# Shaping a minibinder against a bacterial DUF3299 protein

Our starting design was a 78-residue minibinder aimed at a bacterial DUF3299 domain-containing protein.

The target: MLTWEQLRGLDYQTGKMPADLKKLDGTVVRVPGFVIPLEDSDRTVSEFLLVPFPMACIHVPAPPPNQIVHVKMDKGRKIPFDFYGPVWLQGRLKIQRTENMYTESSYFMTGLLAEPYRER

The starting binder: SKKKVYEGMRMYIDKYVRPNGDFSDEDIDEMADYLFDRLESGEDSIDFDELRERFGLSDDNLLFMELIYSMFLHLKNQ

Co-folded model of the target and the binder:
Amino acid sequence: MLTWEQLRGLDYQTGKMPADLKKLDGTVVRVPGFVIPLEDSDRTVSEFLLVPFPMACIHVPAPPPNQIVHVKMDKGRKIPFDFYGPVWLQGRLKIQRTENMYTESSYFMTGLLAEPYRER
Amino acid sequence: SKKKVYEGMRMYIDKYVRPNGDFSDEDIDEMADYLFDRLESGEDSIDFDELRERFGLSDDNLLFMELIYSMFLHLKNQ
Repeated sequence: MLTWEQLRGLDYQTGKMPADLKKLDGTVVRVPGFVIPLEDSDRTVSEFLLVPFPMACIHVPAPPPNQIVHVKMDKGRKIPFDFYGPVWLQGRLKIQRTENMYTESSYFMTGLLAEPYRER
Repeated sequence: SKKKVYEGMRMYIDKYVRPNGDFSDEDIDEMADYLFDRLESGEDSIDFDELRERFGLSDDNLLFMELIYSMFLHLKNQ
């Protein structure tokens, strides 16, 4: 179980973090979030950013690096994505600065399972 | 505006938390009130134990309540 509050505890300028967050490095965690694709694809994605707000809010400035998880699905698996709906992501967390074509992230994850969050 | 924040929080709770439990409209209103009041007070986190006790939320619902709060915390800090 991983929260955006826990991720917010990393000082991305100094690298300082709470012990509870440091313990999660290299572990399998589960977190809900919204997908921003890093590849041009019809309706599936294997590399993306996970963020705490939907892509439909594109007029909002990007979150800080400690509120972005750079995800690459294990074995290049493709998952469906939805600009308006969140996903459950389970994967191995790595506390590692990465850069992409949009921004930088303080976190990387090897994605093991991603599933859409249920709508009413 | 504050009205739009409250309505947005309620909308996400109604859409993504309500289906995972047996919640009345009043329950959804109270969950939205909780998040809204906490955001207005300047808190940067929510209290999982409090929410679990008050509303009987599952771990998945608690994680999604935290996602909603984090979303509006980001929007507030703009």

Every structure and outcome here was computed, and none was measured in an assay.

The binder laid its fourth helix across a largely nonpolar target surface that included W4, P32, F34 and F53. Its first helix reached target Y117, and a loop ran beside target E5 and R8. Each candidate added mutations to the best design so far, which we'll call the working design.

## 1. Y16M and E66H

There was reason to expect that Y16M with E66H made binding much weaker. Binder Y16 had rested against target P86 and Y117, while E66 had hydrogen-bonded to the backbone of target W4 and E5. Losing the aromatic ring or the carboxylate could have mattered, but the candidate had no reliable placement to inspect.

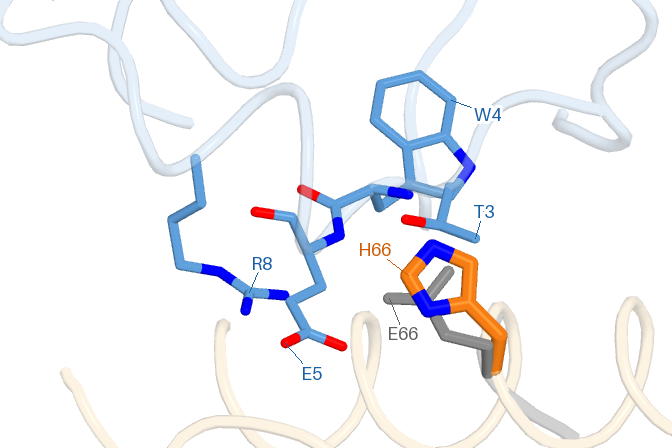
E66H overlaid on the earlier pose, with the old side chain gray, the new one orange, and target T3, W4, E5 and R8 blue. Here and below, any dashes link polar atoms that lie close in one sampled model; only those that persist from model to model count as bonds in the text.

## 2. L63F and Q78N

The predicted affinity with L63F and Q78N trailed that of the working design. The larger ring at 63 gave up target P32 and reached L2 and T3 instead, perhaps fitting less well. The shorter N78 kept target P61 but lost V60.

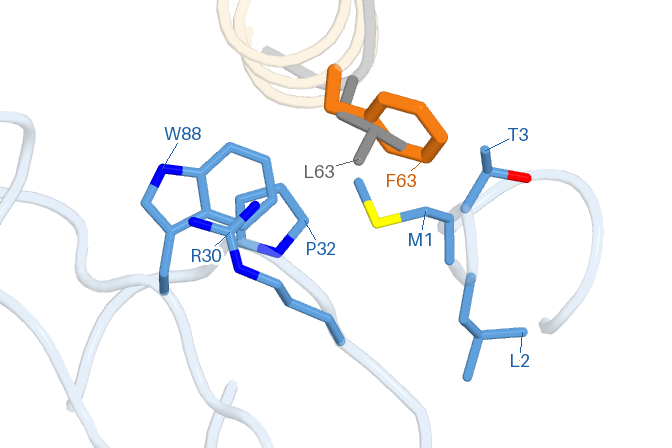
L63F beside target M1, L2, T3, P32 and W88.

## 3. D59N, E66S and Q78S

For predicted binding, D59N, E66S and Q78S were very harmful, leaving no trustworthy arrangement. Binder D59 had only grazed target M1, and Q78 had lain against target V60 and P61. One suspect was S66, short and uncharged where glutamate had engaged the target backbone.

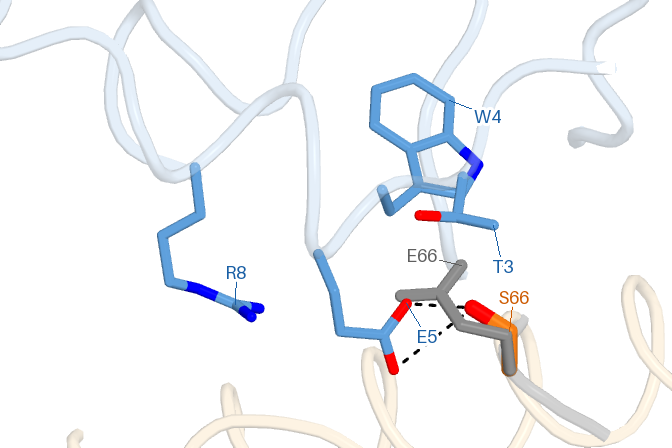
E66S near target T3, W4, E5 and R8.

## 4. Y16A and Q78I

With Y16A and Q78I, the complex was expected to be far less stable, and its geometry became uncertain. Alanine could replace neither tyrosine's broad contact with target P86 and Y117 nor its hydrogen bond to the Y84 backbone, though I78 may also have contributed.

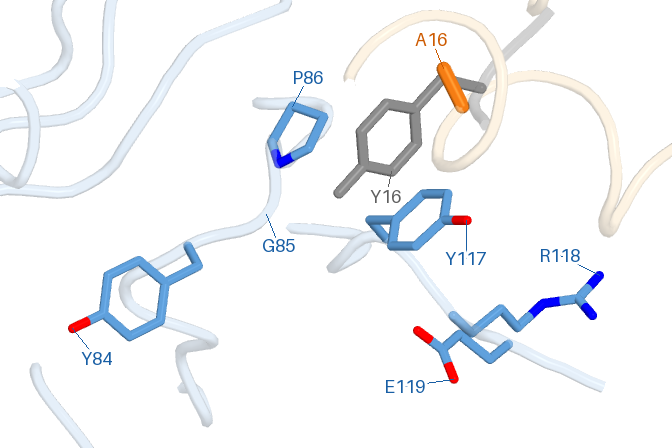
Y16A near target Y84, P86 and Y117.

## 5. D60R, E66D and L67A

Engineered into the working design, D60R, E66D and L67A sharply loosened modelled binding, and no credible complex emerged. Binder D60 had formed a salt bridge with target R30, which arginine would likely repel. Alanine also removed most of L67, which had nestled among target W4, P32, G33, F34 and P52.

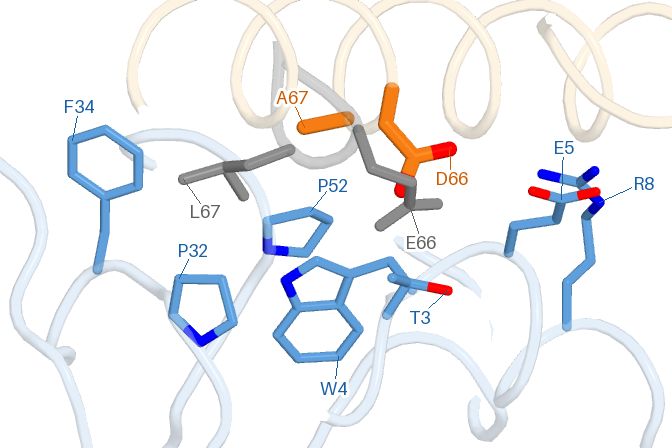
L67A and E66D among target W4, E5, P32, F34 and P52.

## 6. N20W, L63W and Q78K

As for N20W, L63W and Q78K, this candidate was predicted to bind far more loosely, with no dependable placement. It replaced the asparagine that had hydrogen-bonded to target Y117 and added charge near target V60. Tryptophan at 63 may also have crowded target M1, P32 and W88.

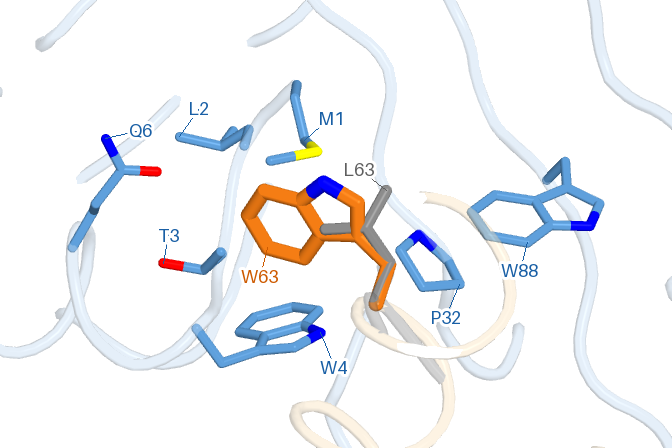
L63W overlaid on the earlier pose, near target M1, P32 and W88.

## 7. L73F and Q78M

We had reason to expect much weaker binding from L73F with Q78M. Binder L73 had leaned on target R8, and Q78 on target V60 and P61. Those peripheral contacts did not explain why the model could no longer place the binder reliably.

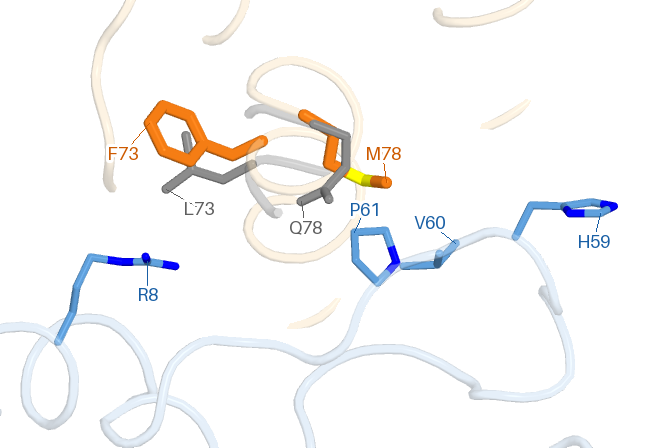
Q78M and L73F near target R8, V60 and P61.

## 8. I46M, F48Y and S70N

The computed affinity with I46M, F48Y and S70N fell below the working design's. N70 touched target P52 but lost serine's contacts with W4 and R8. Y48 only brushed the target, and M46 remained marginal. Binder L67 also lost target W4, and binder Y16 and D44 lost hydrogen bonds, suggesting a wider shift.

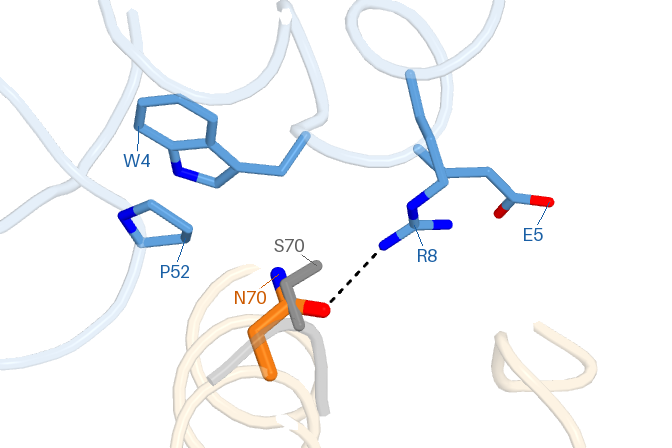
S70N among target W4, E5, R8 and P52.

## 9. K15E and P19V

K15E and P19V were harmful to predicted binding. Both original residues had touched target E119, and neither replacement kept a steady contact. Putting a negative charge in place of a positive one beside that glutamate plausibly contributed.

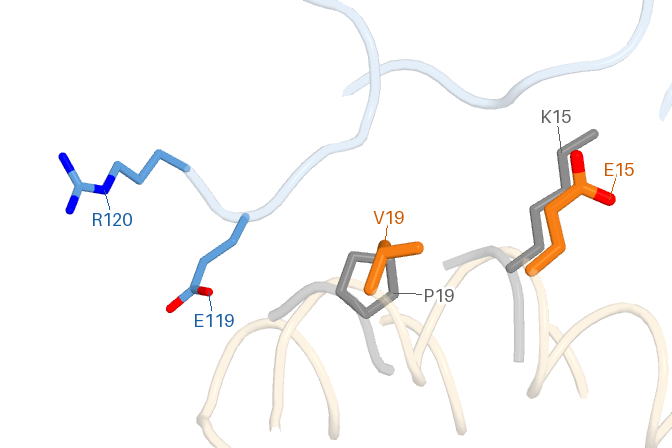
P19V and K15E near target E119 and R120.

## 10. D59N and E66S

Given D59N and E66S, the complex was expected to be much less stable, again without a trustworthy arrangement. So the third candidate's loss had not required Q78S. Since D59 hardly met the target, losing the carboxylate at 66 seemed the likelier cause.

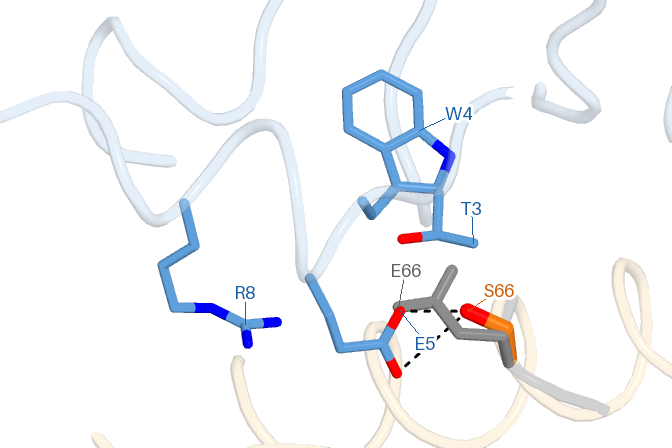
E66S beside target T3, W4, E5 and R8.

## 11. D60R and E66D

Introducing D60R and E66D greatly loosened modelled binding and left the placement unresolved, even with L67 intact. Repulsion from target R30 remained a natural explanation, but this pair could not separate it from shortening the acid at 66.

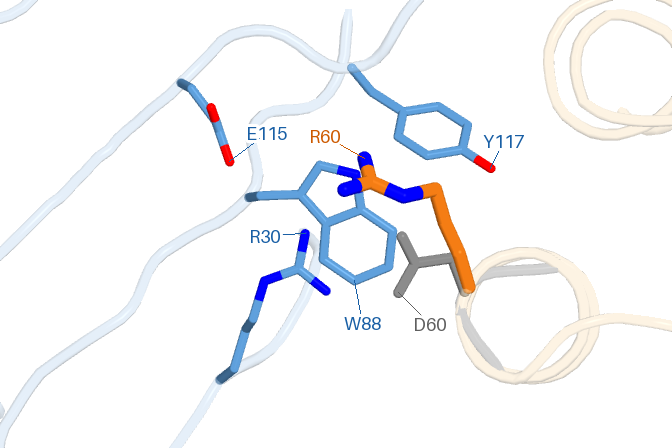
D60R overlaid on the earlier pose, near target R30, W88 and Y117.

## 12. I46L and N61D

With I46L and N61D, the binder was predicted to hold the target more tightly. The contacts offered little explanation: position 46 still grazed target E5, and 61 had no steady partner. Elsewhere, binder D59 settled against target M1, while binder Y16 lost its bond to target Y84. Both mutations entered the working design.

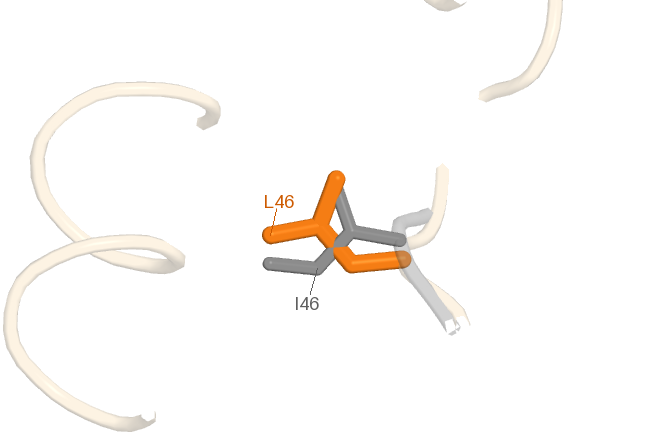
I46L, with no target residue close enough to be drawn.

## 13. L63A and E66D

There was reason to expect much stronger binding from L63A with E66D. A63 still touched target M1, P32 and W88, and D66 kept the backbone hydrogen bonds to target W4 and E5. Binder L46 gained a backbone hydrogen bond to E5, and binder F48 now met it too, although D59 lost target M1.

Perhaps the shorter side chains let the helix sit closer. D66's presence here also pointed toward D60R as the earlier problem. We carried both mutations forward.

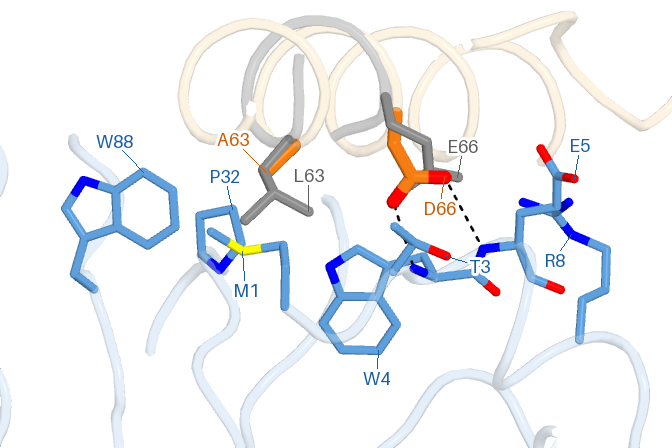
E66D and L63A among target M1, W4, E5, P32 and W88.

## 14. L67I and S70W

The predicted affinity with L67I and S70W lagged far behind the working design's, with no credible docking. Tryptophan was probably too large for serine's place beside target W4, P52 and R8. Isoleucine's branching near the backbone could also have disturbed the fit against target P32 and F34.

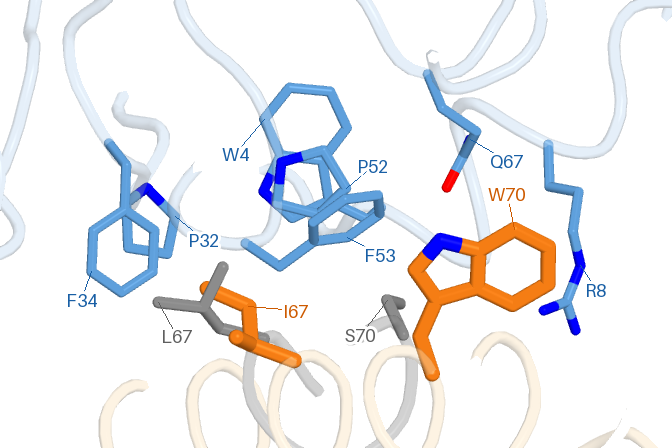
L67I and S70W among target W4, R8, P32, F34 and P52.

## 15. L46I, A63L and M71Q

For computed binding, L46I, A63L and M71Q were strongly harmful. The first two restored starting residues, and the new contacts of binder 46 and 48 with target E5 faded. Polar Q71 kept target F53 but lost F34 and P54, suggesting a poor match for that nonpolar patch.

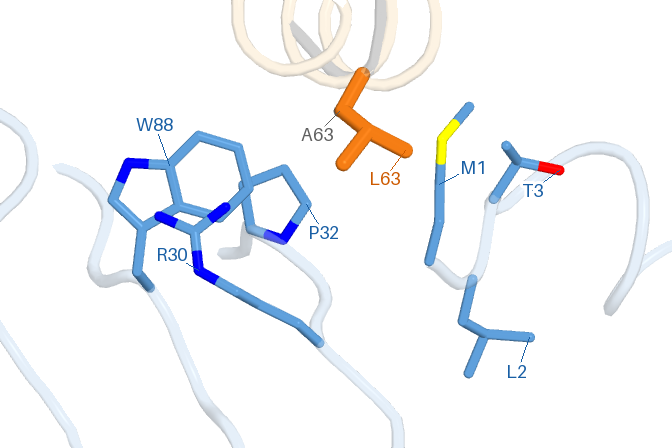
A63L beside target M1, T3, P32 and W88.

## 16. D60E, F64L and S70A

With D60E, F64L and S70A, the complex was expected to be more stable. E60 preserved the salt bridge to target R30, and L64 kept target P32 and W88 while releasing P86. A70 stayed against target W4 and P52 without serine's hydrogen bond to R8, so that bond appeared dispensable. All three joined the working design, their individual contributions unknown.

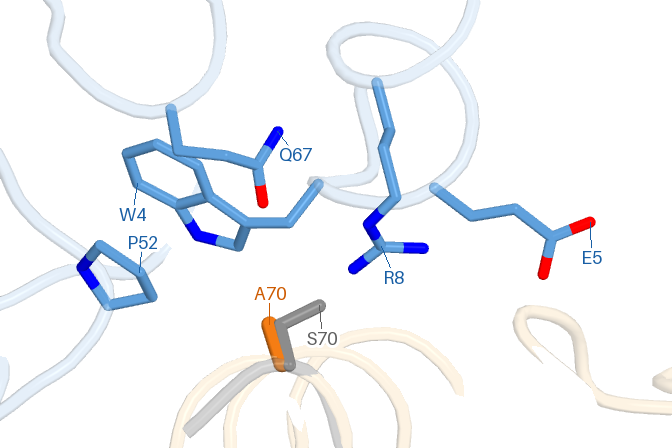
S70A among target W4, R8 and P52.

## 17. V17P, M71F and L73I

Built into the working design, V17P, M71F and L73I severely loosened predicted binding. F71 traded target F34 and P54 for V60, while I73 leaned on target R8. Proline may have distorted the first helix, where Y16 lost its backbone bond to target Y117. Despite new contacts elsewhere, binder E60 also lost its salt bridge.

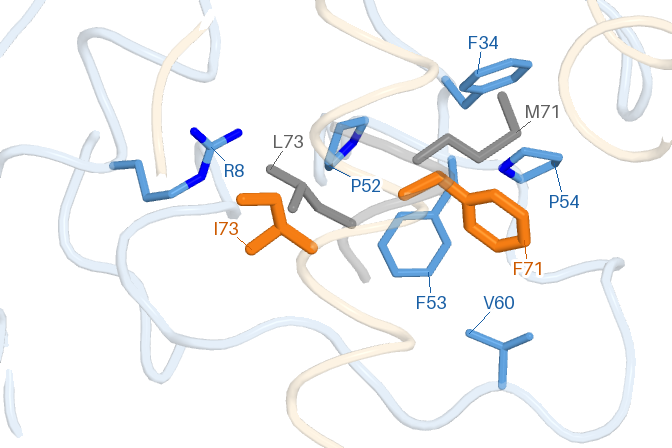
M71F and L73I near target R8, F34, F53, P54 and V60.

## 18. K15N and L46M

As for K15N and L46M, the candidate was predicted to bind more loosely. M46 kept the backbone bond to target E5, and N15 gained one to target Y117, so the contacts gave no clear reason. Losing positive charge near target E119 was one possibility, as with K15E.

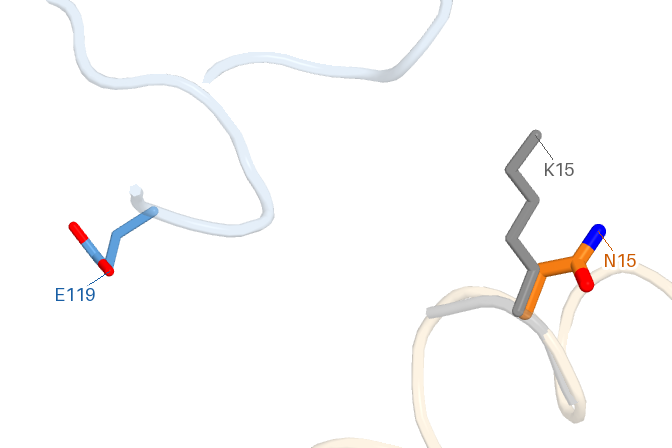
K15N near target E119.

## 19. K15L, E60Q and L64W

We had reason to expect far weaker binding from K15L, E60Q and L64W, and no reliable complex emerged. The mutations removed the charges near target E119 and R30, and tryptophan may have crowded target P32 and W88.

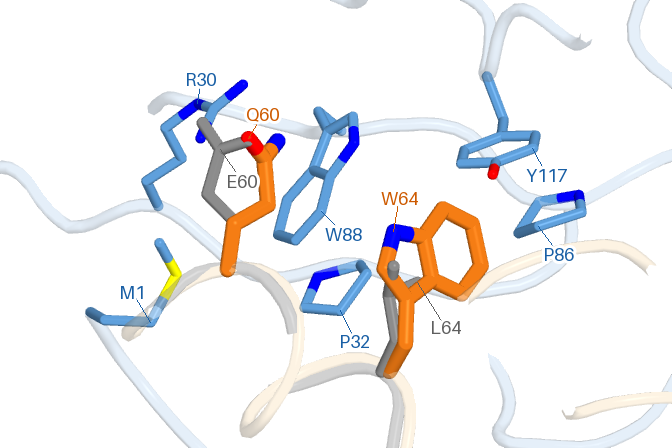
L64W and E60Q overlaid on the earlier pose, near target R30, P32 and W88.

## What this target wants

The best design was candidate 16, carrying I46L, D60E, N61D, L63A, F64L, E66D and S70A. It was predicted to bind far better than the start, with a confidently modelled interface.

Its sequence: SKKKVYEGMRMYIDKYVRPNGDFSDEDIDEMADYLFDRLESGEDSLDFDELRERFGLSDEDLALMDLIYAMFLHLKNQ

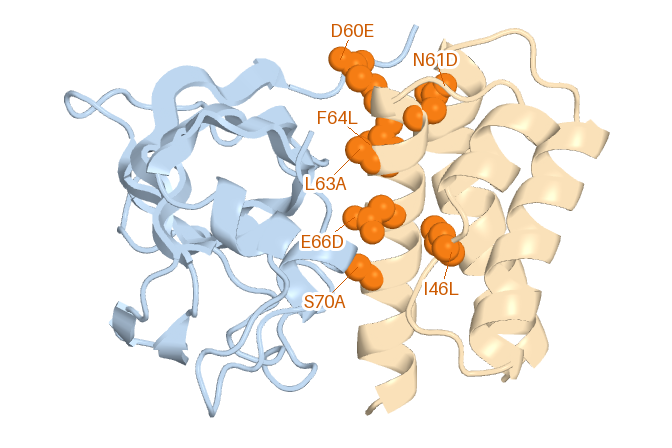
The final complex, with the target pale blue, the binder pale orange, and side chains that differ from the start as orange spheres.

Because mutations always came in groups, the preferences at single positions remained inferences. The predictions favored a fourth helix with small residues at 63 and 70, leucine at 64, and L67 and M71 covering the target's nonpolar surface around P32 and F34. They favored an acid at 60 facing target R30, and aspartate at 66 bonding to the backbone of target W4 and E5, despite E5's like charge.

Around that core, the favored binder kept Y16 against target P86 and Y117, K15 near target E119, and L46 and F48 beside target E5. Its H74, L75 and Q78, all retained from the start, met target V60. The predictions argued against large aromatics at 63 and 70, tryptophan at 64, losing the acid at 60 or 66, and replacing Y16 or M71.